# Interface edits in a minibinder against a DUF1440 domain-containing protein

The binder covered a surface of helices and loops on a DUF1440 domain-containing protein from Bacteroidota, where leucines, methionines and a tyrosine lay among charged and polar residues. All structures and outcomes described here were computed predictions, not laboratory measurements.

Target sequence: MKYGKEIAIGIASGLFASWIKSLVEPPLQELGEKIWKPTPEQKLLYGADVNGHPENMPPAVLVAETKSLVSKKPMTKSQRITSLKIVHYVFGAAIGVGYAIAAKKSKAVSSAEGIPAGIAVWTLTHGTTLPAMGMQGKVRQMPKAWHVWEFGSHIIFGGALEACRKILNHLPDCSAKKK

Starting minibinder, 94 residues: GERDKEIIKLSKEILALAKKDRKEGLSKKEFKELLEKVGKLAKLAKGRLSKEMAEDLFEDAKKFKGSKLIRGIINHRLELFSEFIIKRDEAALQ

The two are predicted to dock like this:
Amino acid sequence: MKYGKEIAIGIASGLFASWIKSLVEPPLQELGEKIWKPTPEQKLLYGADVNGHPENMPPAVLVAETKSLVSKKPMTKSQRITSLKIVHYVFGAAIGVGYAIAAKKSKAVSSAEGIPAGIAVWTLTHGTTLPAMGMQGKVRQMPKAWHVWEFGSHIIFGGALEACRKILNHLPDCSAKKK
Amino acid sequence: GERDKEIIKLSKEILALAKKDRKEGLSKKEFKELLEKVGKLAKLAKGRLSKEMAEDLFEDAKKFKGSKLIRGIINHRLELFSEFIIKRDEAALQ
Repeated sequence: MKYGKEIAIGIASGLFASWIKSLVEPPLQELGEKIWKPTPEQKLLYGADVNGHPENMPPAVLVAETKSLVSKKPMTKSQRITSLKIVHYVFGAAIGVGYAIAAKKSKAVSSAEGIPAGIAVWTLTHGTTLPAMGMQGKVRQMPKAWHVWEFGSHIIFGGALEACRKILNHLPDCSAKKK
Repeated sequence: GERDKEIIKLSKEILALAKKDRKEGLSKKEFKELLEKVGKLAKLAKGRLSKEMAEDLFEDAKKFKGSKLIRGIINHRLELFSEFIIKRDEAALQ
């Protein structure tokens, strides 16, 4: 298969970067909100409160409303939170695959330690499509703290993505049965 | 006062319509009523919600009335904000 190595590396690095992002978001939100406390109304915006209302993050909203097209049984809060986690890692793996393939085609894609890739992902999701679909509050409405933790976590995602990709590309090919 | 009572009344009516739309759907007349009530709430709630939040909620509800997926998303947002307003403002009146 063309790009078989990049697909494997992309999945692994995307999953790793998603895991790192999930570890850093809660403390970044706590830190940002100590400095810029959101209003209670802002906390109701989709995407505004990963710590207190993970069931209202855009991936959870997307799964819940898509399911409602084929079923009248509403998703529970716990089911929405589980769907958030699943989509988070599935999307991260998909981004990792696209990134690894694109980085093989062009060194510019992986420049500046993957930070531009993280910014691009944020821009194409939280900066544009998610608010345009109503799955997130408008960027200008979101708490100031949200800009720190959501944008900052995507910078970290991009860095983790490239760091992992670089490490995996330097591993020896250990296919013992290639004869 | 009277403005507070009207905001609570509108929020309860919006909540009921949004829940009905999610459960069984609204007629064209009922959906038009929902949009009109959201617009009225946005005007009355100016100073309690940011102007941009209220107007964007109304415009989002109006723009996406044709898509079932987006309509469900907007209805859930309407439920969350309506429930918040009812809880906050009823407590303030008591």

Binder helix 4 supplied most of the nonpolar contact, helix 3 reached the target's Leu45, Lys138 and Gln141, and helix 1 contributed a salt bridge. Each mutant was made from and compared with the baseline, the best design so far. Residues below belong to the binder unless assigned to the target.

## Lysine at 22, serine at 77

Lysine in place of Arg22 and serine in place of Arg77 were expected to reduce affinity greatly. Arg22 had formed a salt bridge with target Glu65, and Arg77 had rested against target Tyr46. Lysine keeps the charge, whereas serine loses both charge and reach, but the mutant could not be placed reliably enough to show what mattered.

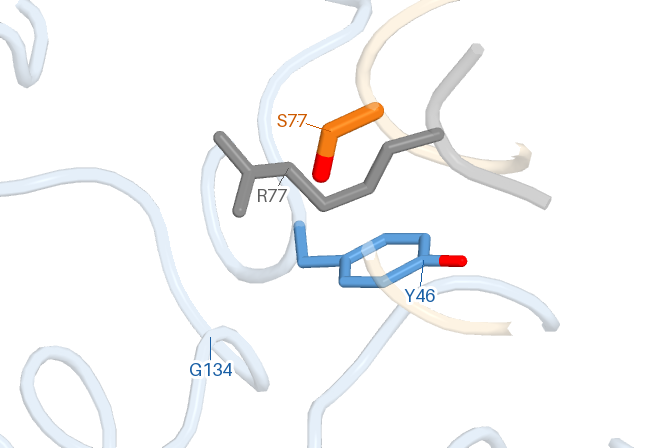
Serine (orange) in place of Arg77 (gray), overlaid on the baseline pose near target Tyr46 and Gly134 (blue). Only one of the repeated predictions is pictured each time, with dashes for its possible hydrogen bonds; some don't hold up in repeat predictions, and the text doesn't count them.

## Lysine at 22, glycine at 69, valine at 80

With lysine in place of Arg22, glycine in place of Leu69 and valine in place of Leu80, the modelled interface deteriorated sharply. Arg22 and Leu69 had both engaged target Glu65, while Leu80 was peripheral. No dependable pose emerged, though glycine may have removed packing and loosened helix 4.

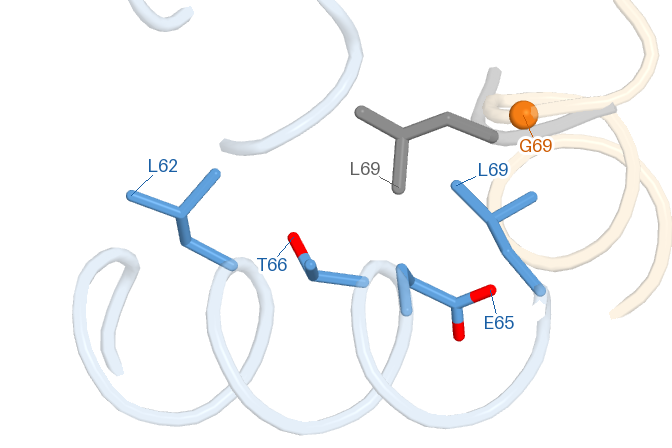
Glycine in place of binder Leu69, near target Glu65, Thr66 and Leu69.

## Leucine at 73, glutamate at 80

Leucine in place of Ile73 and glutamate in place of Leu80 greatly reduced predicted affinity. Ile73 had nestled among target Val61, Glu65, Gly134 and Met135, and Leu80 had grazed target Leu44. Altered branching or a partly buried charge could have been responsible, but the new arrangement was uncertain.

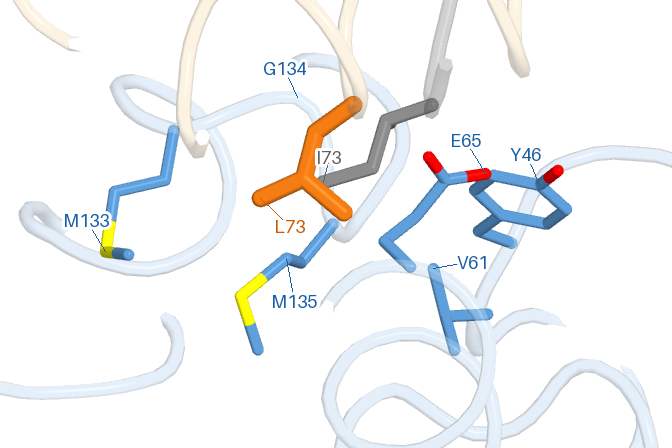
Leucine in place of Ile73, near target Val61, Glu65 and Met135.

## Tryptophan at 73 and 81, methionine at 80

The modelled interface deteriorated severely with tryptophan in place of both Ile73 and Phe81 and methionine in place of Leu80. Phe81 had lain against target Leu44. Two bulky indoles may have crowded this face of helix 4, although no trustworthy pose showed it.

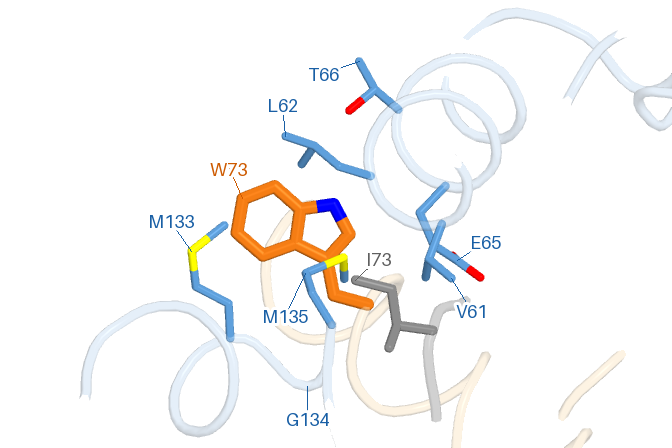
Tryptophan in place of Ile73, near target Val61, Leu62 and Met135.

## Glutamine at 53, phenylalanine at 73, asparagine at 76

Glutamine in place of Met53, phenylalanine in place of Ile73 and asparagine in place of His76 were expected to reduce affinity steeply. Met53 had contacted target Glu41, Gln42 and Leu45, and His76 had hydrogen-bonded to target Tyr46. With three contact sites altered and the pose unresolved, no single cause stood out.

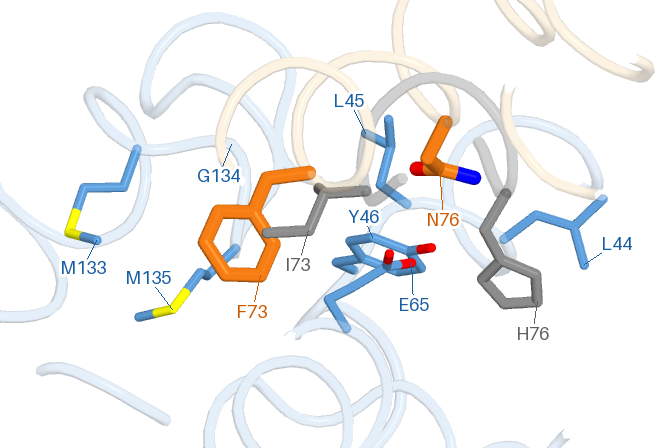
Phenylalanine in place of Ile73 and asparagine in place of His76, near target Tyr46 and Met135.

## Glutamine at 53, arginine at 76

With glutamine in place of Met53 and arginine in place of His76, the modelled interface deteriorated. Gln53 exchanged methionine's packing for a hydrogen bond to the backbone of target Glu41. Arg76 still leaned on target Tyr46 but lacked histidine's hydrogen bond. Either loss could have contributed.

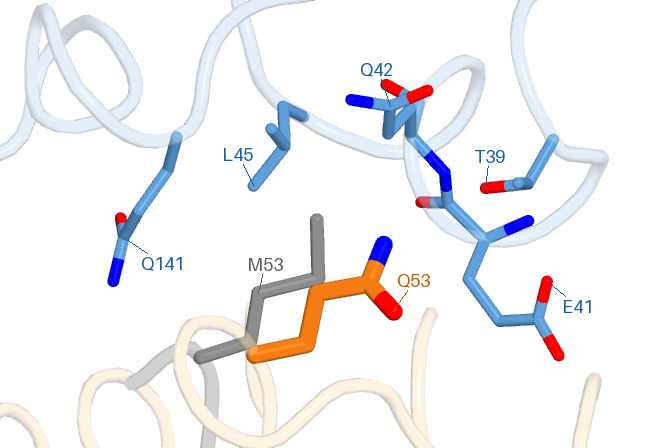
Glutamine in place of Met53, near target Glu41, Gln42 and Leu45.

## Phenylalanine at 76, serine at 81

Predicted affinity fell sharply with phenylalanine in place of His76 and serine in place of Phe81. The mutant's placement was doubtful, but phenylalanine cannot reproduce the hydrogen bond to target Tyr46, and serine offers target Leu44 little nonpolar surface.

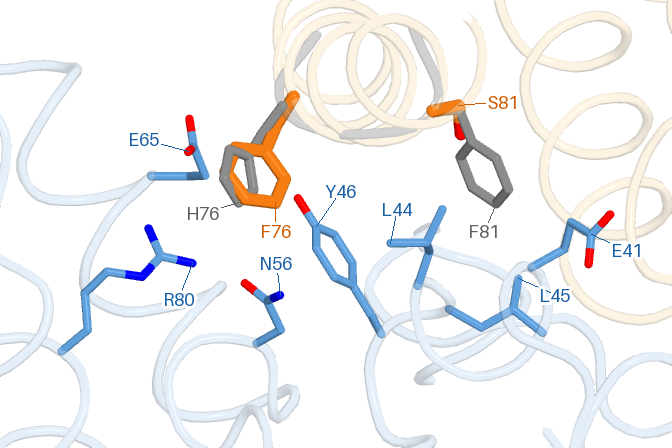
Phenylalanine in place of His76 and serine in place of Phe81, overlaid on the baseline pose near target Leu44 and Tyr46.

## Isoleucine at 53, asparagine at 64

Isoleucine in place of Met53 and asparagine in place of Phe64 were expected to enhance affinity greatly, and this mutant became the baseline. Ile53 retained packing against target Leu45, while Asn64 gave up a glancing contact with target Ala132. The less flexible isoleucine may have suited that leucine, but the contacts did not explain so large a gain.

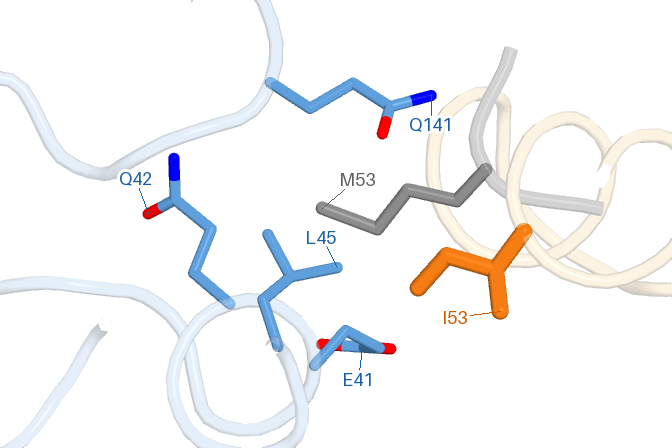
Isoleucine in place of Met53, near target Glu41 and Leu45.

## Phenylalanine at 69, aspartate at 81, methionine at 88

Given phenylalanine in place of Leu69, aspartate in place of Phe81 and methionine in place of Arg88, the modelled interface deteriorated drastically. No credible pose remained. Methionine could not keep Arg88's salt bridge to target Glu41, and Asp81 may have put charge beside the nonpolar target Leu44.

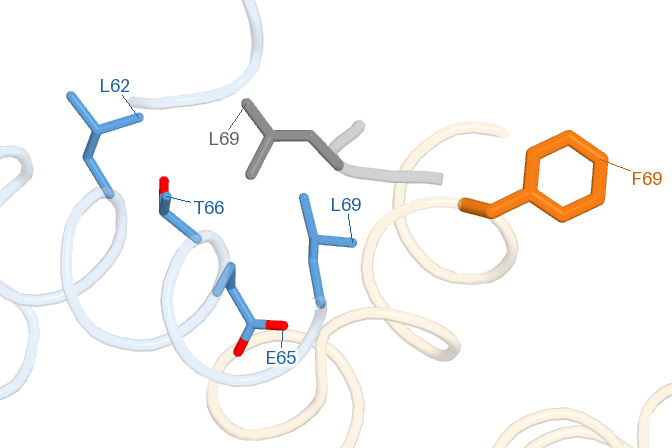
Phenylalanine in place of binder Leu69, overlaid on the baseline pose near target Leu62 and Glu65.

## Histidine at 49, phenylalanine at 70

Histidine in place of Leu49 and phenylalanine in place of Ile70 improved the modelled interface, and both entered the baseline. His49 lost contact with target Gln141 but hydrogen-bonded to target Thr39. Phe70 settled against target Met133, which isoleucine had only brushed. Aromatic rings pair well with methionine, though either edit could have helped.

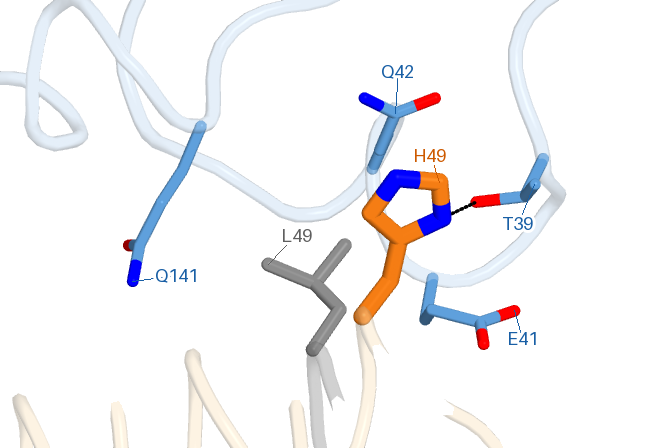
Histidine in place of Leu49, near target Thr39, Glu41 and Gln42.

## Serine at 4, leucine at 49, phenylalanine at 64

Serine in place of Asp4, leucine in place of His49 and phenylalanine in place of Asn64 were expected to enhance affinity and were carried forward. Position 4 made no lasting target contact before or after. Leu49 regained target Gln141, and Phe64 now met target Met133.

Elsewhere, Asp56 switched its salt bridge from target Arg140 to target Lys138, Glu52 bonded to target Gln141 through its side chain instead of its backbone, and Lys63 hydrogen-bonded to the backbone of target Ala132. The two reversions suggested, without proving, that Ile53 and Phe70 had driven the earlier gains.

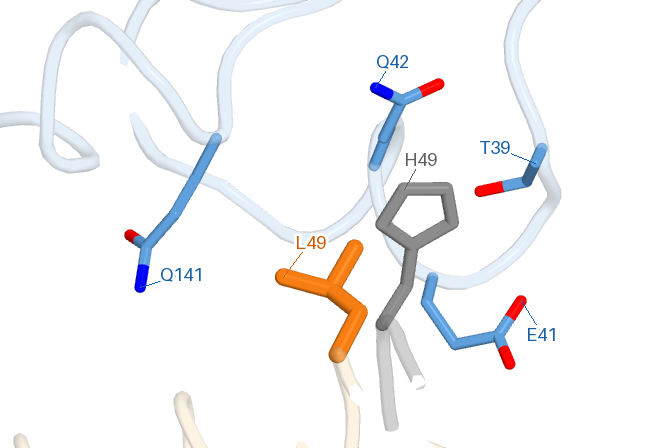
Leucine in place of His49, near target Glu41, Gln42 and Gln141.

## Histidine at 22, tyrosine at 76

Histidine in place of Arg22 and tyrosine in place of His76 left predicted affinity essentially unchanged, so the baseline stood. His22 replaced the salt bridge to target Glu65 with a hydrogen bond and packing. Tyr76 stayed against target Tyr46, reached target Arg80 and shifted its hydrogen bond to target Asn56. These exchanges may have balanced.

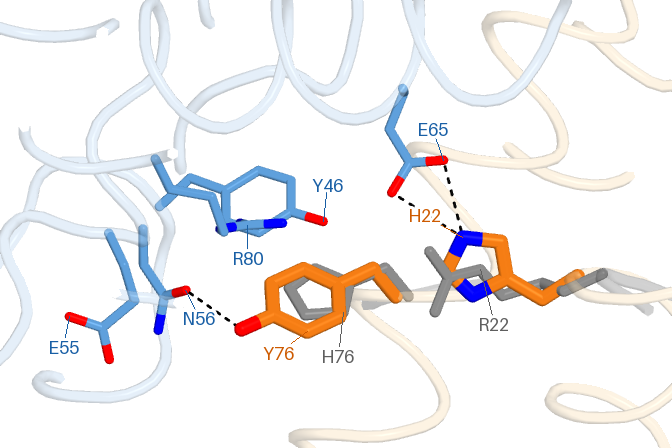
Histidine in place of Arg22 and tyrosine in place of His76, near target Tyr46, Asn56 and Glu65.

## Arginine at 50, phenylalanine at 77

The modelled interface deteriorated greatly with arginine in place of Ser50 and phenylalanine in place of Arg77. Ser50 had skimmed target Glu41, while Arg77 had lain against target Tyr46 and hydrogen-bonded to the backbone of target Gly134. Losing that donor was a plausible cause, though the mutant's pose was undetermined.

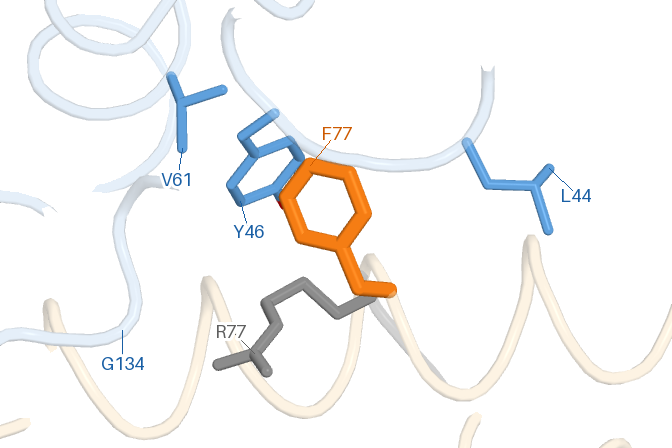
Phenylalanine in place of Arg77, overlaid on the baseline pose near target Tyr46 and Gly134.

## Leucine at 56 and 70, phenylalanine at 69

Leucine in place of both Asp56 and Phe70, with phenylalanine in place of Leu69, was expected to reduce affinity. Leu56 touched target Lys138 but forfeited that salt bridge and a hydrogen bond to target Gln141. Leu70 scarcely reached target Met133. Phe69 added target Leu62 and Met135 to its contacts, apparently without compensating.

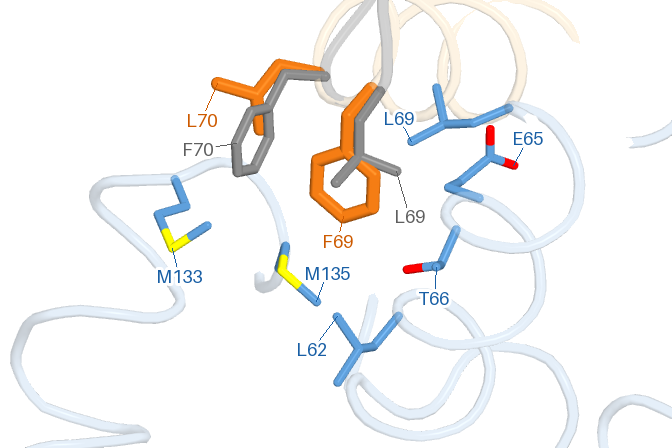
Phenylalanine in place of binder Leu69 and leucine in place of Phe70, near target Leu62, Met133 and Met135.

## Proline at 49, leucine at 60

With proline in place of Leu49 and leucine in place of Asp60, the modelled interface deteriorated. Leu60 fitted more closely against target Gly134, but Pro49 kept only target Glu41, and Glu52 and Asp56 lost their hydrogen bonds to target Gln141. Proline may have disturbed helix 3.

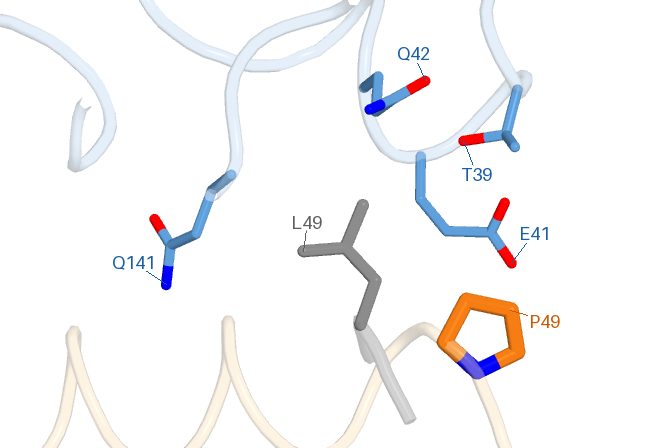
Proline in place of Leu49, near target Glu41, Gln42 and Gln141.

## Serine at 4, isoleucine at 53, phenylalanine at 70

The best design was the mutant that introduced Ser4 and restored Leu49 and Phe64. It differed from the start only by Ser4, Ile53 and Phe70, which together were expected to enhance affinity greatly.

Final sequence: GERSKEIIKLSKEILALAKKDRKEGLSKKEFKELLEKVGKLAKLAKGRLSKEIAEDLFEDAKKFKGSKLFRGIINHRLELFSEFIIKRDEAALQ

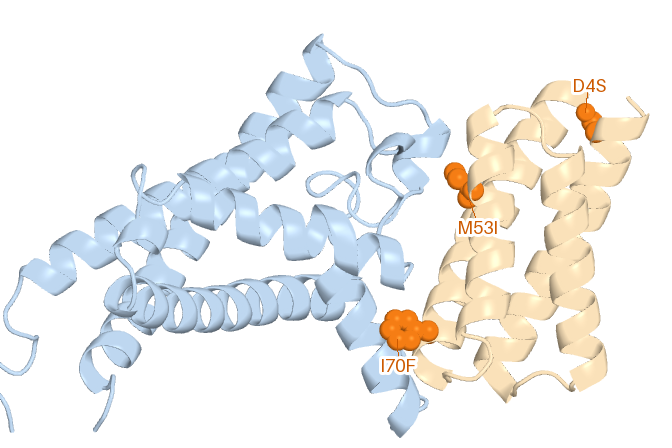
The final complex, with the target pale blue, the binder pale orange and side chains differing from the start as orange spheres.

Because every mutant combined edits, preferences at single positions remained inferences. The predictions favored aliphatic Leu49 and Ile53 against target Gln42 and Leu45, aromatic Phe70 against target Met133 and Met135, and branched Ile73 against target Val61. Phe64, Leu69 and Phe84 extended this nonpolar face. Around it, they favored complementary polar groups: Glu52 and Asp56 facing target Lys138, Arg140 and Gln141, Arg22 and Arg88 facing target glutamates, and Arg77 bonding to the target backbone. Position 76 appeared to suit a hydrogen-bonding ring, either histidine or, alongside His22, tyrosine.

The predictions disfavored combinations that replaced Ile73 or Arg77, removed the charge at 56 or 88, placed acids at 80 or 81, or introduced glycine at 69 or proline at 49.